Mutating a Helical Minibinder Against Guanylate Kinase

The starting design is an 85-residue minibinder that lays two helices against a mostly helical surface of guanylate kinase from Bacillales.

Target sequence: MYSLKEKEIIFVFTGPDGSGRKTVSKLVGESTLHMKGVISYTTRERRHYETEGEDYHYISKDEFESARNNGEFLESVEVDGNLYGIKEQDIKNTFEEKGCIYLVLNTEGAEILKKLYGDKVIRFFVYADRNTVMERQKERGDTPEIIERHLAHYDQDMAYKEECEHIFENYKLDHIAFEVTNTIEHYFKLKLEEKAAKKELL

Starting design: MTKEEIAEEVRNYKKLFLKILAFYTDNGIKYSEEFKKTFKRSVELFKALRVMYVLNAPKEDILKVYEELKKAVEKLEEMYEKEKQ

Folding the sequences together gives this model.
């Protein structure tokens, strides 16, 4: 298992599907230097609004199981018959490039990461009310069957809110992005202040 | 302007910056090469200002970097206003 260095932080965006956590994470990642998103692998079929290498790496069940048997996944979960995972090597490579990463995980995946890395994982819970989540899923083109499956998880996902270090309601993209970037910059400020204090030996 | 007044303006430009990016995201607008360059410059200037405040840099140095930030974000705003029309 990859051991995180002293300065390495993982920001995890989690919350109910349809809350906008992917959109928020991408906007925040693009507006923040030295932070890059690590893409999950999935056995789920790509949806028409999704892009290979941006939303997920789409692989077969056989490919996923082979990678899992070889110990390649740091985190893997099953949701509604589909497998999702983050590869350990991708995390290592991205830290070597950027020094700070973000992940977009469901609540189960977020808990796995928190248990693995403790205080070096900062969980951002991104939510919206049930009706808003349903409307966003409809607008992006999810079928009624998919919407029903995602909404079945909503109450369980919302129960995870109180476990997270930071909680954000996504009612307007620019407002939540401002709040999230301020929070991330606070962590960077603390690290910079710590470094400056050590140099002065005070 | 005082350092505190400059900091407030930097915060206002960050709000404008994120408003512009959110608009492009919400409407699926592709970034032109000029937009990408100016956007990246703006991110660098926001970071530079954060470092300067933490290290208590002289006001005159902060003001110079702030003026570059203002110029960069206002250039993004011009492109944004054209996209809205």
């Amino acid at each position: 298992m990859y051991s995180l260095k002293e300065k390495e932080i993982i920001f995890v965006f989690t919350g109910p599907d349809g809350s906008g956590r992917k959109t928020v994470s991408k906007l925040v990642g693009e507006s923040t230097l030295h932070m890059k998103g690590v893409i999950s692998y999935t056995t789920r079929e790509r949806r028409h609004y999704e892009t290979e290498g941006e939303d997920y790496h789409y692989i077969s069940k056989d490919e996923f199981e082979s990678a899992r048997n070889n110990g390649e996944f740091l985190e893997s979960v099953e949701v509604d018959g589909n497998l999702y995972g983050i590869k350990e090597q991708d995390i290592k490579n991205t830290f070597e490039e950027k020094g700070c990463i973000y992940l977009v995980l469901n609540t189960e995946g977020a808990e796995i990461l928190k248990k693995l890395y403790g205080d070096k994982v900062i969980r951002f819970f991104v939510y919206a009310d049930r009706n808003t989540v349903m409307e966003r899923q409809k607008e992006r083109g999810d079928t009624p069957e998919i919407i029903e499956r995602h909404l079945a998880h909503y109450d369980q996902d919302m129960a995870y809110k109180e476990e997270c270090e930071h909680i954000f309601e996504n009612y307007k993209l620019d407002h939540i992005a401002f709040e999230v970037t301020n929070t991330i910059e606070h962590y960077f400020k603390l690290k910079l202040e710590e470094k400056a204090a050590k140099k002065e030996l005070l | 302007m005082t350092k505190e007044e400059i900091a407030e303006e930097v915060r206002n430009y960050k709000k404008l910056f994120l408003k512009i990016l959110a608009f492009y995201t919400d409407n699926g607008i592709k970034y032109s090469e000029e937009f990408k360059k100016t956007f990246k410059r703006s991110v660098e200037l926001f970071k530079a200002l954060r470092v300067m405040y933490v290290l208590n840099a002289p006001k005159e140095d902060i003001l110079k970097v702030y003026e570059e930030l203002k110029k960069a974000v206002e250039k993004l705003e011009e492109m944004y206003e054209k996209e809205k029309q």

All structures and outcomes here come from computation, and none is measured in the laboratory.

The binder's first helix runs past target Leu173, Ala177 and Phe178 and also meets Leu27 and Ser31. Its second helix crosses the target loop from Thr32 to His34 and extends to Leu192. Binder Lys14 and Arg50, one from each helix, form salt bridges with target Glu185. Each mutant is made from, and compared with, the best design so far, called the baseline. Mutated residues always belong to the binder.

1. On the first helix, this mutant has tyrosine in place of Arg11, which grazes target Phe178, and glutamine in place of Leu18, which rests on target Ala177 and Phe178. It ranks lower. Tyr11 lies against Phe178, while Gln18 keeps both contacts and hydrogen-bonds to target Ser31 and Thr181. Burying a polar amide may cost more than those bonds repay, though the tyrosine could also be responsible.

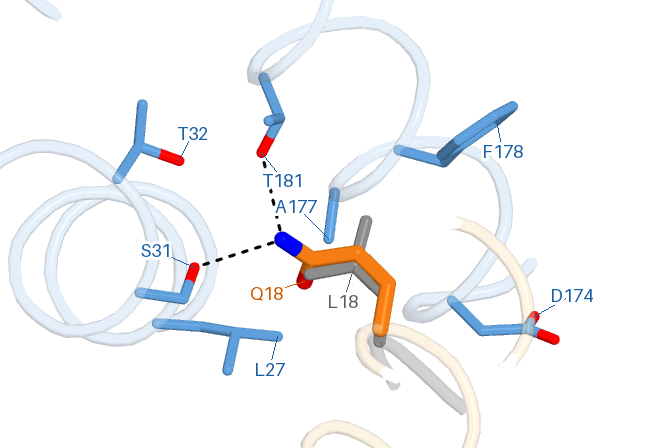
Glutamine in place of Leu18 near target Ser31, Ala177, Phe178 and Thr181, with the old side chain gray, the new one orange and target residues blue. Only one of the repeated predictions is pictured each time, with dashes for its possible hydrogen bonds; the text follows the consensus of the predictions, so the two can differ.

2. Leucines go in place of Lys14 and Lys15. Both lysines lean on target Phe178, and Lys14 adds hydrogen bonds to target Thr181 and Asn182 to its salt bridge. The pair is predicted to be severely damaging. No reliable bound arrangement emerges, plausibly because leucine cannot sustain the polar network around Lys14.

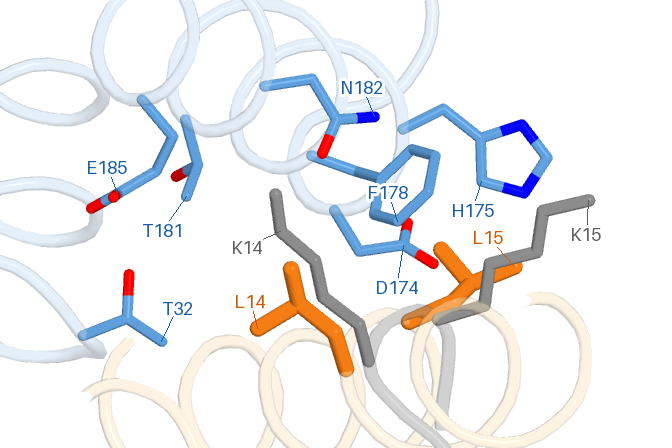
Leucines in place of Lys14 and Lys15, with target Phe178, Thr181, Asn182 and Glu185.

3. The second helix receives phenylalanine in place of Val43, which sits against target Ser31, Thr32 and Leu33, and aspartate in place of Glu44, which brushes Leu33. The mutant ranks far lower and cannot be placed with confidence. The ring may be too bulky beside the loop, but its effect is not separated from the aspartate's.

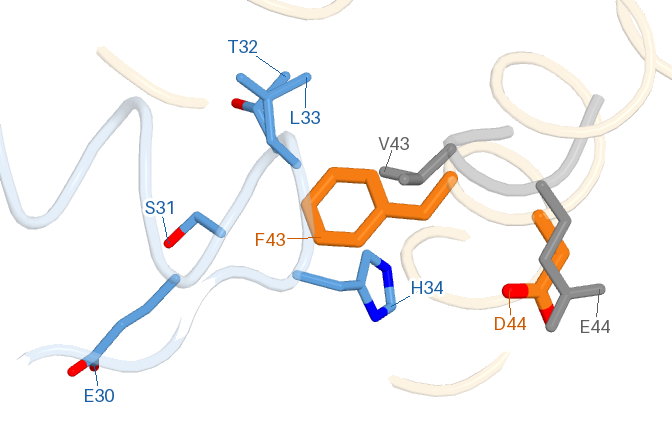
Phenylalanine in place of Val43 and aspartate in place of Glu44, beside target Ser31, Thr32 and Leu33.

4. Aspartate in place of Glu44 now accompanies leucine in place of Tyr31, a loop residue that just reaches target Glu30. This combination falls far below the baseline, with no dependable position on the target. The faint original contacts do not explain so large a loss.

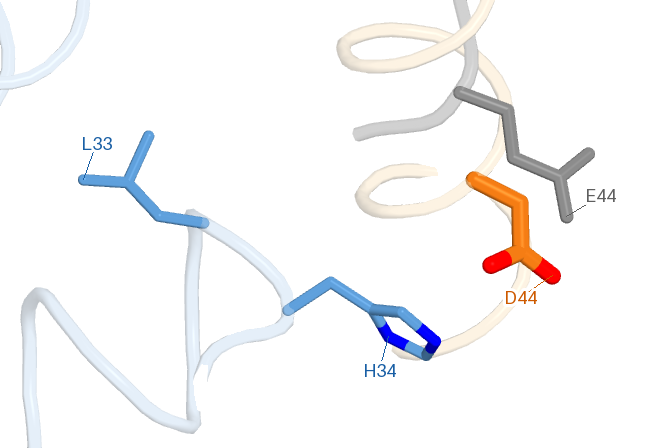
Aspartate in place of Glu44, near target Leu33 and His34.

5. Arginine stands in place of Leu18, over target Ala177 and Phe178, and methionine in place of Glu44, at the edge of target Leu33. Heavy damage is predicted, and the binder's placement becomes uncertain. A long, charged side chain probably suits the nonpolar patch at position 18 poorly, although the methionine may contribute.

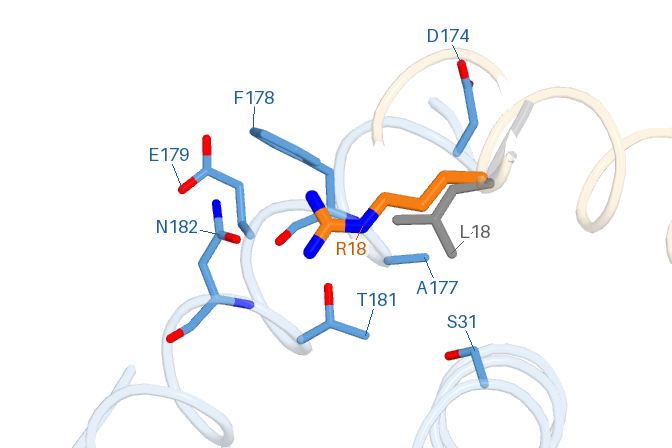
Arginine in place of Leu18, overlaid on the baseline pose near target Ala177, Phe178 and Thr181.

6. This mutant has proline in place of Lys15, a neighbor of target Phe178, and alanine in place of Leu21, which contacts target Leu27. It ranks far lower and gives no trustworthy complex. Proline tends to break helices and alanine removes hydrophobic bulk, so either could be the cause.

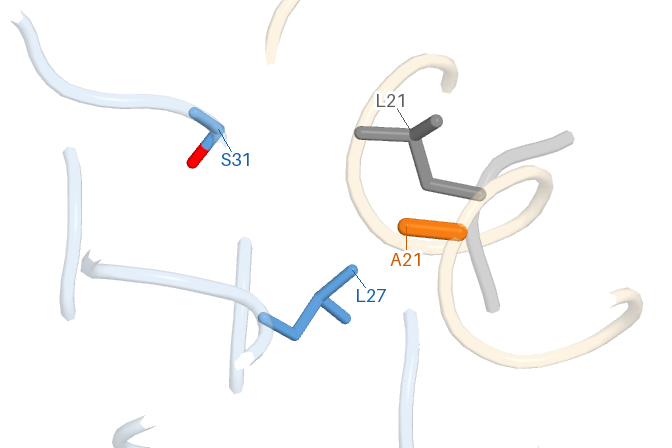
Alanine in place of Leu21, overlaid on the baseline pose beside target Leu27 and Ser31.

7. The first helix takes glutamine in place of Lys19, which skims target Asp174, and isoleucine in place of Leu21, against target Leu27. The result is predicted to be strongly damaging. Both contacts persist, but on the second helix Phe39 loses target Glu30 and Val51 loses target Leu192. Isoleucine's branching may shift how the helices sit, or the positive charge near Asp174 may be missed in this setting.

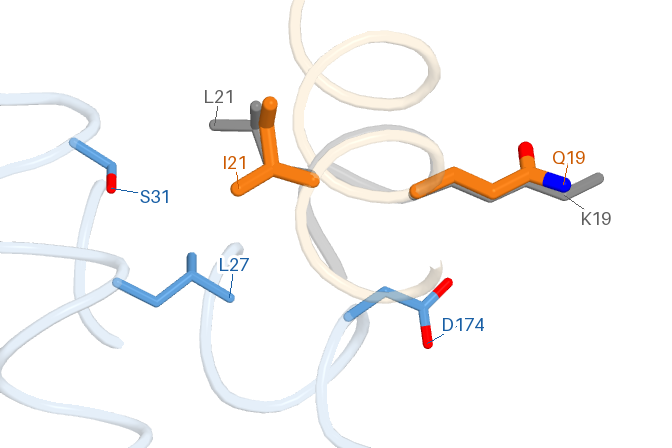
Isoleucine in place of Leu21 and glutamine in place of Lys19, with target Leu27, Ser31 and Asp174.

8. Tryptophan goes in place of the peripheral Glu44, and serine in place of Lys47, which lies along target Leu33 and His34 and hydrogen-bonds to the latter. The mutant ranks far lower. Trp44 hardly engages Leu33, Ser47 keeps Leu33 but loses His34, and binder Leu18 slips off target Ala177. Serine seems too short to hold the loop as lysine does, and the tryptophan offers no evident compensation.

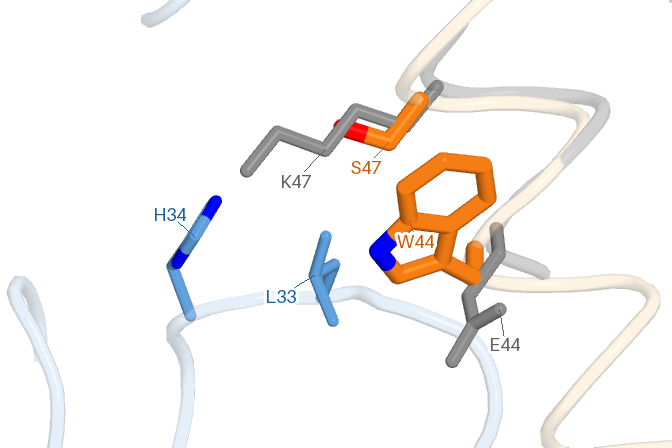
Serine in place of Lys47 and tryptophan in place of Glu44, with target Leu33 and His34.

9. Next come asparagine in place of Arg11 and tyrosine in place of Glu44, residues only lightly in touch with target Phe178 and Leu33, respectively. The predicted damage is large, and no bound position is well defined. The contacts offer no clear reason, though asparagine is a poorer helix former than arginine.

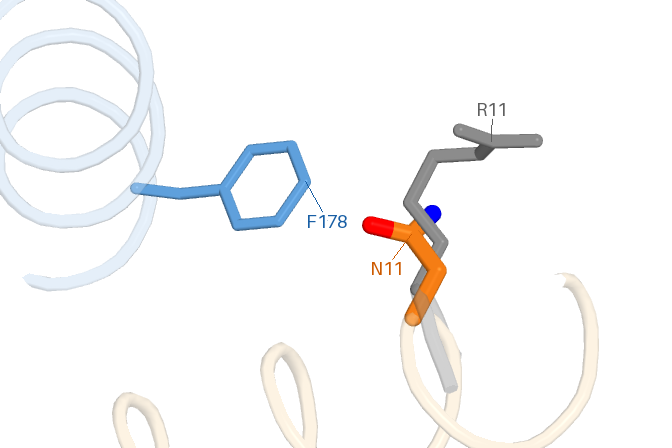
Asparagine in place of Arg11, near target Phe178.

10. Aspartate is put in place of Leu21, beside target Leu27, and phenylalanine in place of Val54, which meets target Lys189, Leu192 and Glu193 from the second helix. This mutant ranks far below the baseline and lacks a credible pose. A charge against Leu27 is probably unfavorable, and the larger ring may crowd the other end of the interface.

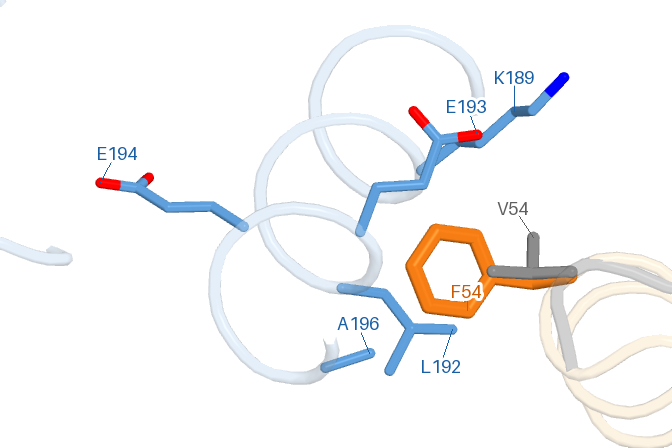
Phenylalanine in place of Val54, overlaid on the baseline pose near target Lys189, Leu192 and Glu193.

11. The second helix receives isoleucine in place of Val43, against target Ser31, Thr32 and Leu33, and arginine in place of Phe46, which has no consistent target contact. The mutant ranks far higher and becomes the baseline, carrying both mutations forward. Ile43 touches Ser31 and Leu33, and Arg46 forms a new salt bridge with target Glu185. That charge pairing is an attractive explanation, but a better fit by isoleucine may share the credit.

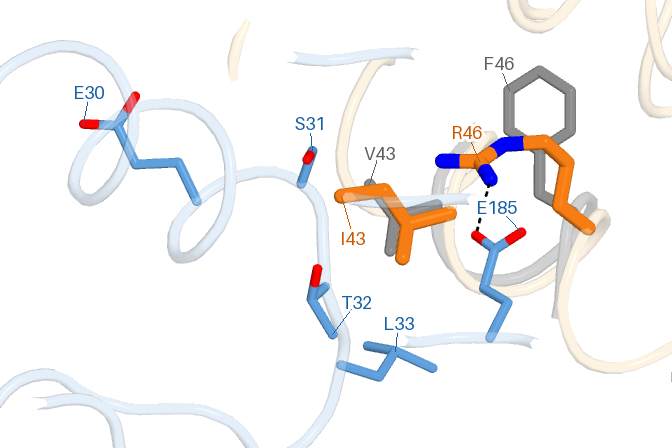
Isoleucine in place of Val43 and arginine in place of Phe46, with target Ser31, Leu33 and Glu185.

12. Arginine goes in place of Tyr31, which in this baseline hydrogen-bonds to target Glu30, and glutamine in place of Val54, still against target Lys189, Leu192 and Glu193. The pair is predicted to be damaging. Arg31 makes a salt bridge with Glu30 and Gln54 hydrogen-bonds to the backbone of Lys189, yet the Glu193 contact disappears and binder Thr25 leaves target Leu173. The new polar links apparently fail to repay the lost packing.

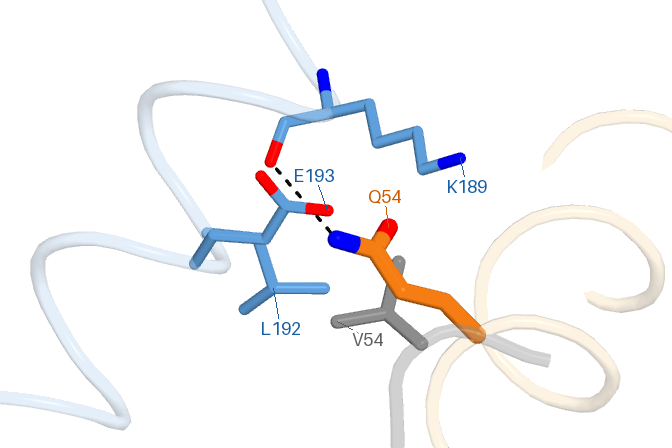
Glutamine in place of Val54, with target Lys189, Leu192 and Glu193.

13. This mutant has phenylalanine in place of Leu18, on target Ala177 and Phe178, and alanine in place of Val54, on target Lys189, Leu192 and Glu193. The mutations are predicted to be tolerated, ranking about level, and the baseline stands. Phe18 additionally reaches target Ser31, Asp174 and Thr181, whereas Ala54 retains only Leu192. A gain at one site may cancel a loss at the other.

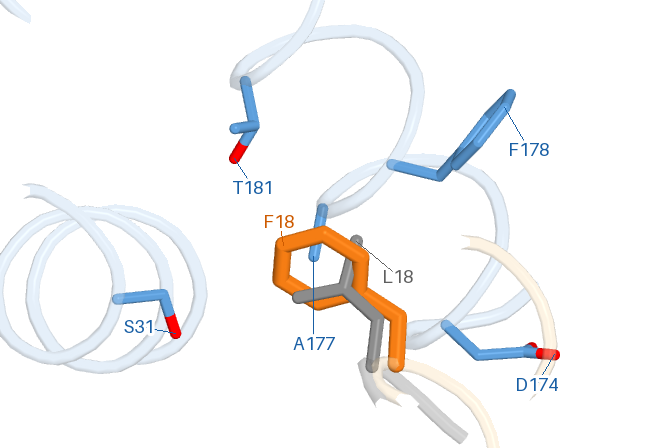
Phenylalanine in place of Leu18, among target Ser31, Asp174, Ala177, Phe178 and Thr181.

14. Tyrosine in place of Arg11, at the fringe of target Phe178, is paired with asparagine in place of Arg50, a salt-bridge partner of target Glu185. The mutant ranks lower. Tyr11 again settles on Phe178, but Asn50 scarcely reaches Glu185. The lost salt bridge is a likely cause, although both mutants containing Tyr11 rank lower.

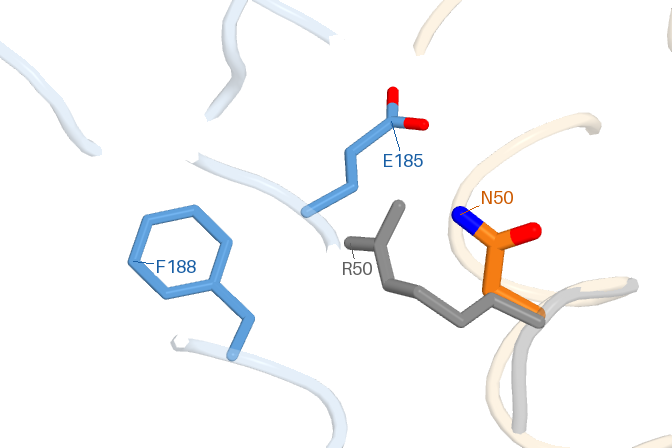
Asparagine in place of Arg50, near target Glu185 and Phe188.

15. Phenylalanine in place of Leu18, over target Ala177 and Phe178, is combined with isoleucine in place of Lys19, which only grazes target Asp174. The pair is predicted to be advantageous, and both mutations enter the baseline. Phe18 adds target Ser31 and Thr181, Ile19 rests against Asp174, and binder Arg11 and Phe39 gain contact with target Phe178 and Ser31, respectively. Broader packing seems to outweigh the loss of hydrogen bonds from binder Lys14 to target Thr181 and from binder Tyr31 to target Glu30.

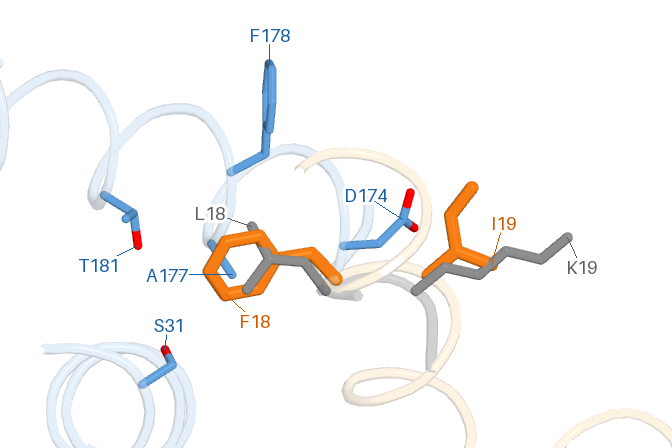
Phenylalanine in place of Leu18 and isoleucine in place of Lys19, with target Ser31, Asp174, Phe178 and Thr181.

The best design is mutant 15, which carries Phe18, Ile19, Ile43 and Arg46. It ranks far higher than the start, and its interface is predicted with confidence.

Final design: MTKEEIAEEVRNYKKLFFIILAFYTDNGIKYSEEFKKTFKRSIELRKALRVMYVLNAPKEDILKVYEELKKAVEKLEEMYEKEKQ

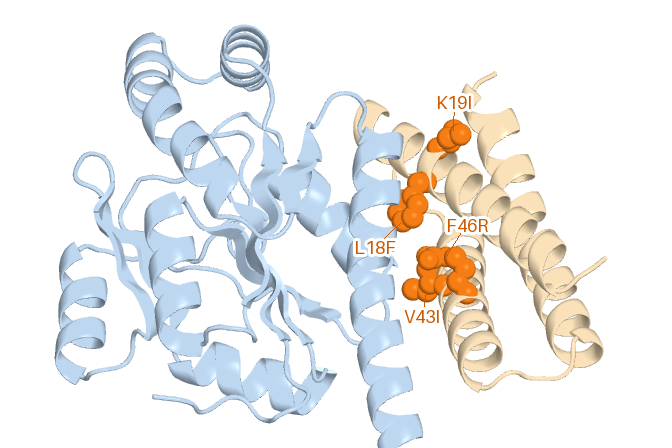
The final complex, with the target pale blue, the binder pale orange and side chains that differ from the start as orange spheres.

The predictions favor a binder that surrounds target Glu185 with long, positive side chains: Lys14, Arg50 and Arg46, the last also hydrogen-bonding to the backbone of target Ser31. Alongside these, they favor nonpolar packing, with Phe18 on target Ala177 and Phe178, Ile19 beside target Asp174, Leu21 on target Leu27, Ile43 on target Leu33 and Val54 on target Leu192. Binder Lys47 supplies the reach to bond with target His34.

The changes to avoid, on these predictions, are polar residues at position 18, replacements for Leu21, aromatic bulk at 43 or 54, proline in the first helix, and shorter, uncharged residues at 14, 47 or 50. Glu44 and Tyr31 are also safer retained, since every mutant altering either ranks lower. All the mutations come in pairs, so these preferences for single positions remain inferences.